# Substitutions in an antibody Fv against a bacterial N-acetyltransferase

Target, an N-acetyltransferase (possibly one domain of it) from an Anaerolineae bacterium: MNFDANELEVINNTEAQRFEIHLGDDLAVLEYMNFGSNIAYTHTEVPPAYEGKGVGARLAHAALEYAKEQGLKVNPVCPYVKSYLRRHPEYESIIWGN

Starting Fv: VH: QVQLVQSGAEVKKPGSSVKVSCKASGGSISDYLISWVRQAPGQGLEWMGWILRSYGLANYAQKFQGRVIITADESSNTAYMELNSLKSEDTAVYYCAKSLRLEDPSGDSYYRLVLDIWGQGTMVTVSS VL: DIVLTQTPLSLPVSLGDQASISCRSSQSLPKNISNNRFHWYLQKPGQSPKLLIYKASNRFSGVPDRFSGSGSGTDFTLKISRVEAEDLGVYFCSQDRGLMSLTFGAGTKLELK

Structure prediction before any mutation:
């Protein structure tokens, strides 16, 4: 079975305050909270069957592009997003407290 | 080994304020997600808000927004909850509690409102 | 605005009985999300609440294996296979909405007949 996380749709569920990828009956999520001109990314959860397949990275990319588009500073409370930011220095200017 | 020790009981007049302290030992208060939860006599538990000092974040339950201020002081390793404009229905035991450190299947730590260590509670009585 | 409904509110038992406490959430969620949001606490008389079960089914450190949690979606259950005297008190379920909020059930008092 060929799985390509780059073809997955990332949905911003604003009512639930999370980015989502629907994976059959399961859900991969990146949760957020708005703090004025800042956005905190608080938790990333990927179903175990889909770990190591780029789903988390797909979520993080969508979340950081969203913050860029909205002019928000990012507070990376989530360790996954914090690690992603270390690997992607192109987002340095939007990290909260820079 | 982590402990949370709270300040003693208080009796307050309506319209006044109370500030309850919560001193941590066995770890740094700045690294904990500290919540405040209250329990009115004969009633259940009510979450009031949290602080995550190392990230400069605090969040409050909608019911308490505008009346509660949660802070933490790194030098004293102490969190505080201040409740303003007290009413008789604010009579309760106030608990501080920290969140359990959770790990996802990949081993990354994250925060949830899962309260593993609780202070002993502080009785606040609001009476005229 | 999550509402948690615990049943029963009072559960009289004899020592050695099995006990079962239910918690129903007003919010339906996908199973991998819902299970991560439910937790159980015990408050013994005169004490602070203590964590028993987190993420629906994980026993917290030091909790005896006679305690088990299960459920998904909107319906969650705490079971005690053989009630001991130290198990008496009030059991609270809780559901979080991540870091946005935390809701507790009204409690179930486990008491001797």
């Amino acid at each position: 079975m060929n799985f390509d996380a780059n073809e997955l749709e990332v949905i911003n569920n604003t009512e639930a305050q999370r980015f989502e990828i629907h994976l059959g009956d399961d859900l991969a999520v990146l949760e957020y909270m708005n703090f004025g001109s800042n956005i905190a990314y608080t938790h990333t959860e990927v179903p175990p069957a889909y770990e190591g397949k780029g789903v988390g990275a797909r979520l993080a990319h969508a979340a950081l592009e969203y913050a860029k588009e909205q002019g928000l500073k990012v507070n990376p409370v989530c360790p996954y997003v914090k690690s992603y930011l270390r690997r992607h220095p192109e987002y340095e200017s939007i990290i909260w407290g820079n | 080994q982590v402990q949370l020790v709270q300040s003693g009981a208080e009796v307050k007049k309506p319209g006044s304020s109370v500030k309850v302290s919560c001193k941590a030992s066995g770890g740094s208060i700045s690294d904990y997600l500290i919540s405040w939860v209250r329990q009115a006599p004969g009633q259940g538990l009510e979450w009031m808000g949290w602080i995550l000092r190392s990230y400069g974040l605090a969040n409050y339950a909608q019911k308490f927004q505008g009346r509660v201020i949660i802070t933490a002081d790194e030098s004293s390793n102490t969190a505080y909850m201040e409740l303003n404009s007290l009413k008789s229905e604010d009579t309760a035991v106030y608990y501080c509690a920290k969140s359990l450190r959770l790990e996802d299947p990949s081993g990354d730590s994250y925060y949830r409102l899962v309260l593993d260590i609780w202070g002993q509670g502080t009785m606040v009585t609001v009476s005229s | 605005d999550i509402v948690l409904t615990q049943t029963p509110l009072s559960l009289p038992v004899s020592l050695g009985d099995q006990a079962s406490i239910s918690c129903r959430s007003s919010q339906s969620l996908p199973k991998n999300i819902s299970n991560n949001r439910f937790h159980w606490y015990l408050q013994k008389p005169g004490q602070s609440p203590k964590l028993l079960i987190y993420k629906a089914s994980n026993r917290f450190s030091g909790v005896p294996d006679r305690f088990s949690g299960s459920g998904s979606g909107t319906d969650f259950t705490l079971k005690i296979s053989r009630v001991e005297a130290e198990d008496l008190g009030v059991y609270f379920c809780s559901q979080d909405r991540g870091l946005m909020s935390l809701t507790f059930g009204a409690g179930t008092k486990l008491e001797l007949k």

Binder residues carry the prefix HC (heavy chain) or LC (light chain), and all others belong to the target. Numbering is sequential along each chain and follows no antibody scheme. Every structure here is predicted, and every binding outcome is inferred from those models rather than measured.

The site lies mostly on the target's strands. HC W50, HC N59 and HC L57 of CDR-H2 cover M33 and F35, while CDR-H3 lies against H43, V77 and P79 and forms a salt bridge from HC R112 to E31. CDR-L1 meets L27, V29 and E45, and CDR-L3 reaches Q17, M33 and T42.

## Trial 1: HC Y55H/P105S

HC Y55 in CDR-H2 rests against V77, hydrogen bonds to K82 and makes a backbone hydrogen bond to N75. HC P105 in CDR-H3 only grazes E51.

With HC Y55H/P105S in place, the binder is predicted to outbind the starting design by a wide margin, and it becomes the parent sequence. HC H55 gives up the K82 bond but keeps the other contacts and also packs against N75. HC S105 hydrogen bonds to E51. The smaller ring may fit more snugly, and a hydroxyl suits a carboxylate as proline cannot, but the credit cannot be divided between them.

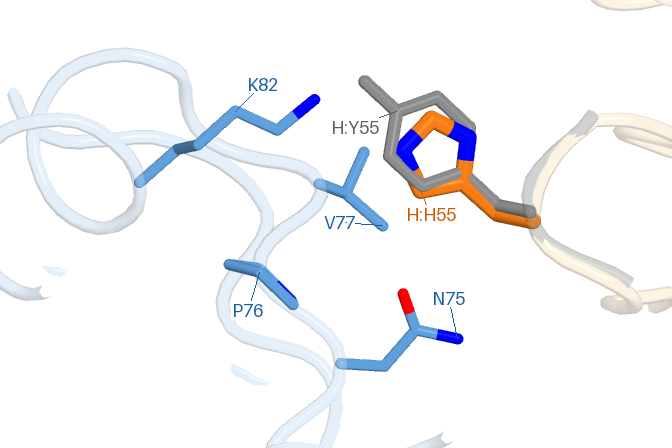
HC Y55H, with the old side chain in gray, the new one in orange and target N75, P76, V77 and K82 in blue. These views use one predicted model apiece and draw its polar contacts as dashes; the text counts only contacts that most of the models share.

## Trial 2: HC A58F

HC A58 sits in CDR-H2, in marginal contact with F35.

I'd call HC A58F a predicted loser for binding the target, and it is dropped. The phenylalanine makes no more contact with F35 than alanine does. The contacts do not explain the loss, though extra bulk may disturb the loop.

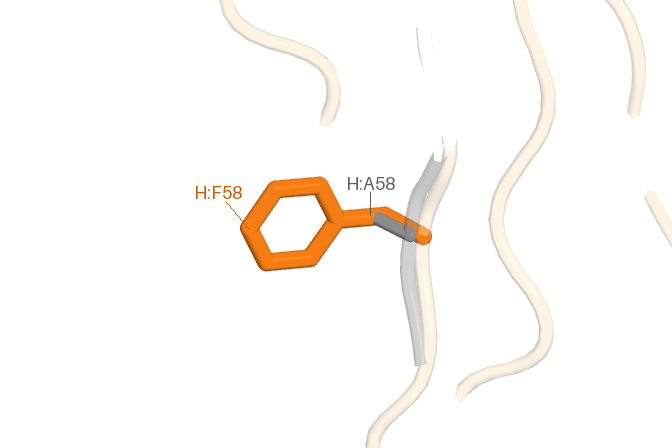
HC A58F, with no target residue near enough to draw.

## Trial 3: HC A58L/LC L99M

HC A58 skims F35, and LC L99 in CDR-L3 packs against T42.

For predicted binding, HC A58L/LC L99M is detrimental, so the parent sequence stays. HC L58 remains at the fringe of F35, while the longer, flexible LC M99 keeps T42 and reaches V77. That added packing is not enough to make the pair favorable, and this trial alone cannot assign the loss.

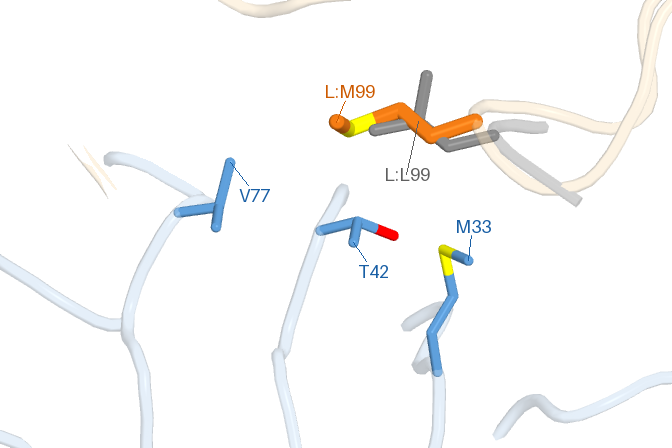
LC L99M with target M33, T42 and V77.

## Trial 4: HC D108G

HC D108 in CDR-H3 lies against P79, a helix residue.

With HC D108G in place, the modelled binder appears to match the parent sequence, which is retained. Glycine leaves only a trace of the P79 contact. That packing probably contributes little, which is plausible for a carboxylate beside a nonpolar ring.

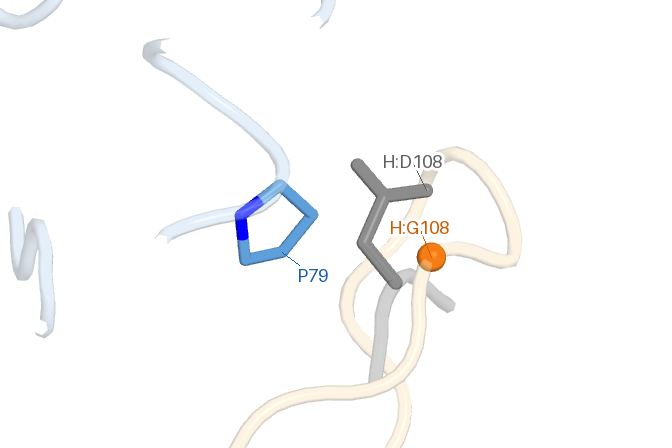
HC D108G beside target P79.

## Trial 5: HC L57A/S109T

HC L57 in CDR-H2 packs against F35, and HC S109 in CDR-H3 just brushes P79.

I'd call HC L57A/S109T a heavy loser for predicted binding, and it is discarded. The Fv can no longer be placed reliably on the target, so there are no new contacts to read. Removing leucine's hydrophobic cover from F35 is a likely cause, but the branched threonine could also upset CDR-H3.

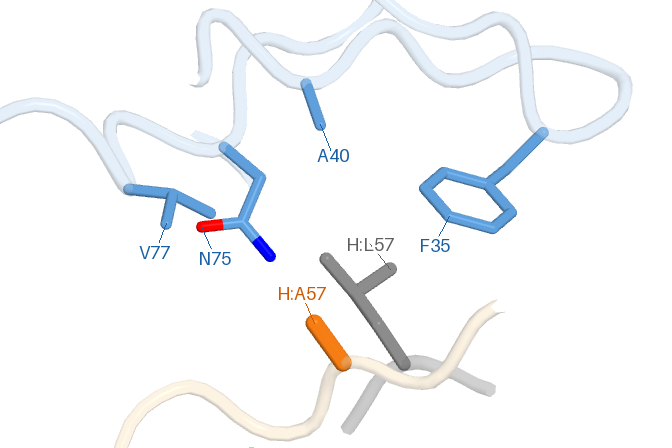
HC L57A with target F35, A40, N75 and V77.

## Trial 6: HC A58L

HC A58, at the edge of F35, now changes to leucine with no accompanying substitution.

For binding to the target, HC A58L is computed to be strongly detrimental and is not kept. Leucine still hardly reaches F35, so the contacts offer no explanation. Since phenylalanine also hurts, the loop may need a small residue here. The milder loss in trial 3 hints that LC L99M offsets some of the damage.

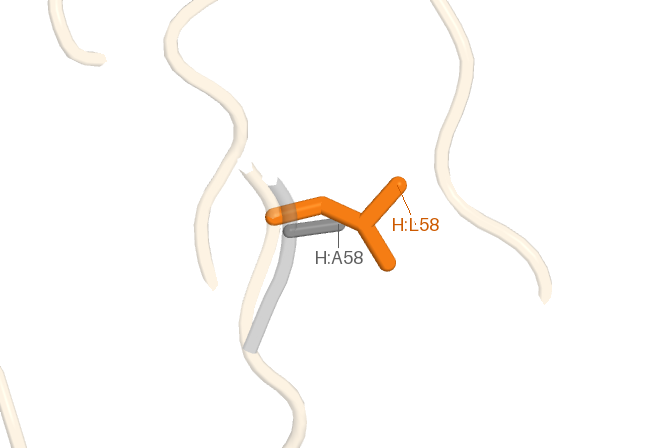
HC A58L, with no target residue within drawing range.

## Trial 7: HC D108N/LC P30Q

HC D108 contacts P79, and LC P30 in CDR-L1 sits against L27.

With HC D108N/LC P30Q in place, the binder is expected to fall far short of the parent sequence, which stands. HC N108 has no stable contact, LC Q30 trades L27 for a glancing touch on R18, and HC Y111 comes off V77. Because HC position 108 tolerates glycine, suspicion falls on the loss of proline's rigidity and nonpolar packing, although neither substitution is tested alone.

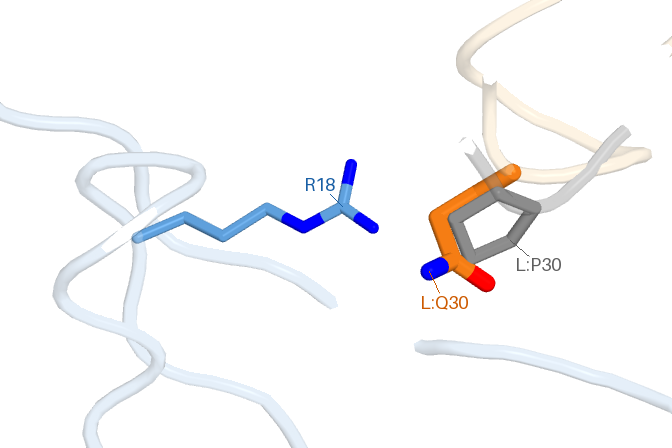
LC P30Q near target R18, with the old binder superposed on the new pose.

## Trial 8: HC H55G/Y110F

HC H55 packs against N75 and V77 and bonds to N75 through its backbone. HC Y110 in CDR-H3 spans H43 and P79.

On the predictions, I'd call HC H55G/Y110F a major loser, and neither substitution carries forward. HC G55 keeps only the backbone bond, while HC F110 retains both partners. The pose shifts, and HC Y111 loses V77. Replacing a ring with flexible glycine probably loosens this patch, though a role for the missing tyrosine hydroxyl cannot be excluded.

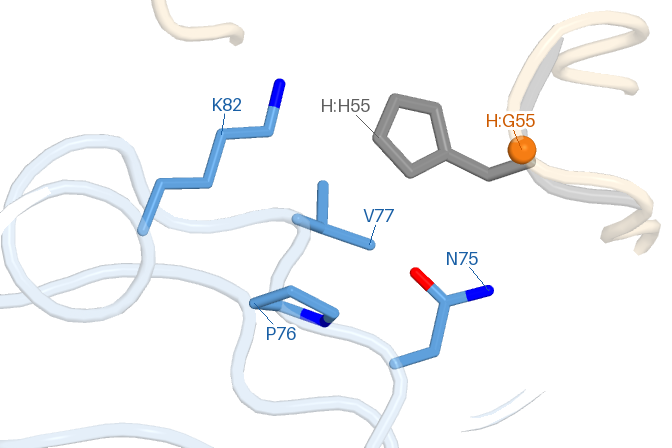
HC H55G with target N75, P76, V77 and K82.

## Trial 9: LC I33V

LC I33 in CDR-L1 makes a hydrophobic contact with V29.

For modelled binding, LC I33V is strongly detrimental, and isoleucine stays. Valine, one carbon shorter, packs against L27 instead of V29, suggesting that reach matters for seating the loop. The switch of partner may not by itself account for so large a loss.

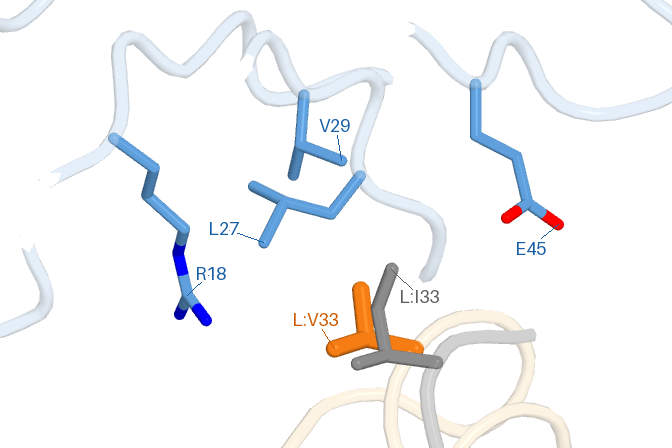
LC I33V among target R18, L27, V29 and E45.

## Trial 10: HC A58L/LC N32I

HC A58 borders F35, and LC N32 in CDR-L1 hydrogen bonds to the backbone of L27.

With HC A58L/LC N32I in place, the binder is predicted to underperform the parent sequence and is set aside. HC L58 gains nothing at F35. LC I32 exchanges the hydrogen bond for packing against P47, and LC I33 loses V29. The loss is smaller than with HC A58L alone, so a nonpolar residue near P47 may partly compensate.

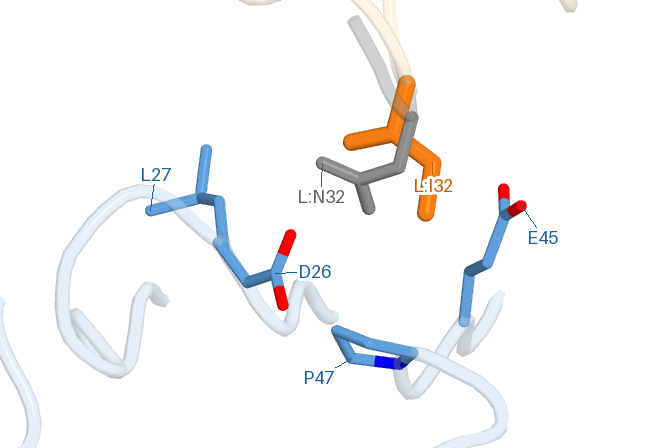
LC N32I with target D26, L27, E45 and P47.

## Trial 11: LC M100Q

LC M100 in CDR-L3 lies against Q17 and M33.

I'd call LC M100Q a predicted winner for binding the target, and it joins the parent sequence. Glutamine lets go of M33 but still packs against Q17, and it adds hydrogen bonds to Q17 and the backbone of A16. An amide probably suits this polar edge better than a thioether, while HC W50 and HC N59 continue to cover M33.

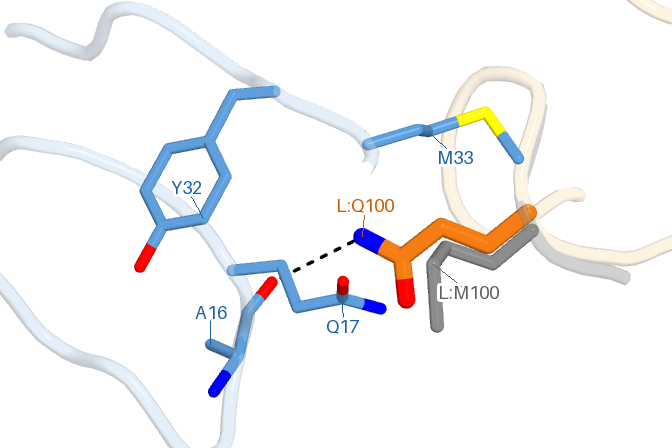
LC M100Q with target A16, Q17, Y32 and M33.

## Trial 12: LC R37Y

LC R37 in CDR-L1 forms a salt bridge with E31 but also sits near the positive charge of R18.

For predicted binding, LC R37Y is neutral, and the parent sequence is unchanged. Tyrosine finds no lasting partner, and LC I33 slips off V29. Relief of the repulsion from R18 may balance the lost salt bridge. The V29 contact is apparently dispensable in this setting.

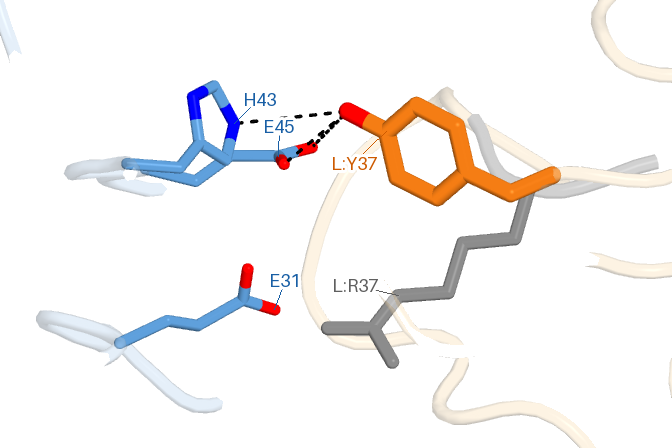
LC R37Y with target E31, H43 and E45.

## Trial 13: LC N36S/R37Y

In CDR-L1, LC N36 hydrogen bonds to E45, and LC R37 pairs with E31 close to R18.

With LC N36S/R37Y in place, computed binding roughly matches that of the parent sequence, and the pair is not adopted. LC S36 has no consistent contact, but LC Y37 now hydrogen bonds to E45. LC I33 again loses V29. The tyrosine seems to take over the asparagine's role, suggesting that E45 can accept a donor from either position.

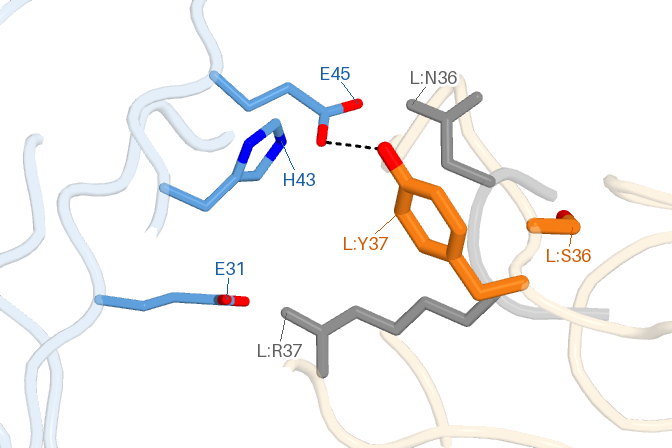
LC N36S/R37Y with target E31, H43 and E45.

## Trial 14: HC S109V/LC N32W

HC S109 lightly touches P79, and LC N32 bonds to the L27 backbone.

I'd call HC S109V/LC N32W neutral for predicted binding, so the parent sequence holds. HC V109 remains peripheral to P79. LC W32 loses the hydrogen bond but spreads over V46, P47 and P48, and HC R112 gains a salt bridge to E45. The new contacts may simply repay the lost bond, or the two substitutions may offset each other.

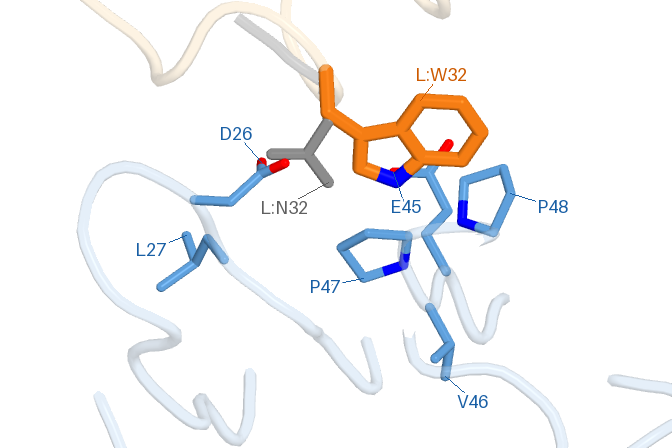
LC N32W with target D26, L27, E45, V46, P47 and P48.

## Trial 15: HC H55Y/LC Q100R

HC H55 sits against N75 and V77, and LC Q100 hydrogen bonds to Q17 and the A16 backbone.

For binding to the target, HC H55Y/LC Q100R is predicted to be neutral and is not carried forward. HC Y55 keeps V77 and the backbone bond to N75, and trades packing against N75 for packing and a hydrogen bond with K82. LC R100 keeps the A16 bond, loses the Q17 bond and lies along A16, Q17 and M33. Both positions may accept alternatives that preserve the backbone bonds and side-chain packing, though opposing effects could be cancelling.

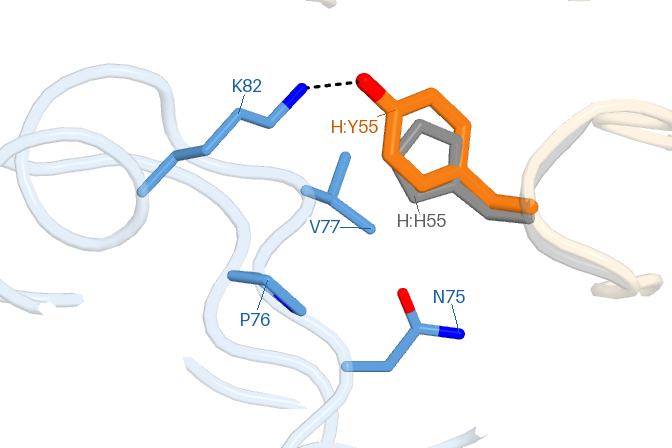
HC H55Y with target N75, P76, V77 and K82.

## Trial 16: HC L52F/G56S

Both residues lie in CDR-H2, where HC L52 has a faint contact with V77 and HC G56 with W96.

With HC L52F/G56S in place, the binder is predicted to underperform the parent sequence severely, and the pair is dropped. No trustworthy bound arrangement emerges, so contacts cannot explain the result. Phenylalanine may crowd the loop, or its turn may need backbone angles that favor glycine.

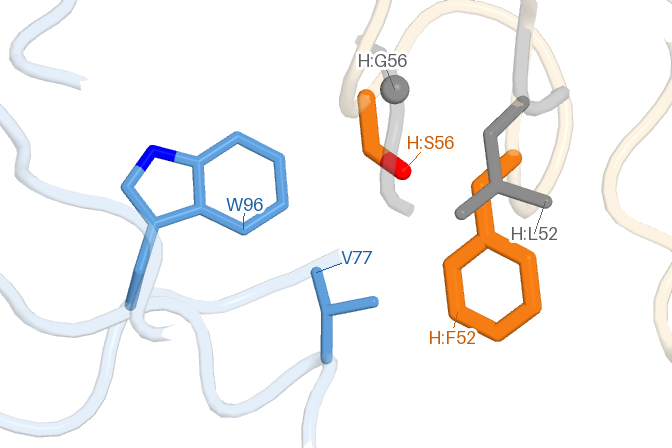
HC L52F/G56S with target V77 and W96.

## Final design

The best design carries HC Y55H/P105S and LC M100Q. It is predicted to bind far better than the starting Fv, and its interface is modelled with confidence.

Final sequence: VH: QVQLVQSGAEVKKPGSSVKVSCKASGGSISDYLISWVRQAPGQGLEWMGWILRSHGLANYAQKFQGRVIITADESSNTAYMELNSLKSEDTAVYYCAKSLRLEDSSGDSYYRLVLDIWGQGTMVTVSS VL: DIVLTQTPLSLPVSLGDQASISCRSSQSLPKNISNNRFHWYLQKPGQSPKLLIYKASNRFSGVPDRFSGSGSGTDFTLKISRVEAEDLGVYFCSQDRGLQSLTFGAGTKLELK

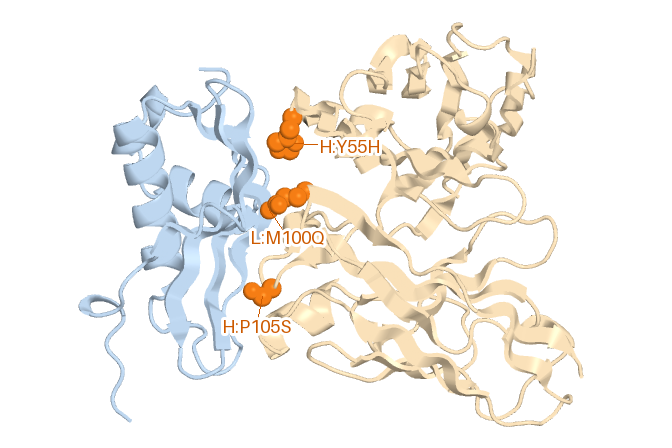
The final complex, with the target in pale blue, the binder in pale orange and the side chains that differ from the start as orange spheres.

## What this target wants from a binder

The predictions favor hydrophobic and aromatic cover across the site: HC W50 on M33, HC L57 on F35, HC Y110 on H43 and P79, HC Y111 on V77 and LC L99 on T42. They also favor a ring, histidine or possibly tyrosine, at HC position 55 beside N75 and V77. In CDR-L1, LC P30 on L27 appears worth keeping, and isoleucine is much preferred to valine at LC position 33.

Around that packing, the models favor matched polar groups. The clearest case is LC Q100, whose amide bonds to A16 and Q17. HC R112 supplies a positive charge for E31, and E45 takes a donor from LC position 36 or 37. HC S105 belongs to the most beneficial pair, though its E51 bond is not among the final contacts. There appears to be some latitude at HC positions 108 and 109 and LC positions 32, 36 and 37.

The predictions argue against bulky residues at HC position 58. On the weaker evidence of paired substitutions, they also argue against trimming HC positions 55 and 57, enlarging HC positions 52 and 56, and replacing LC P30. A CDR-H2 residue that scarcely meets the target should not be assumed free to change.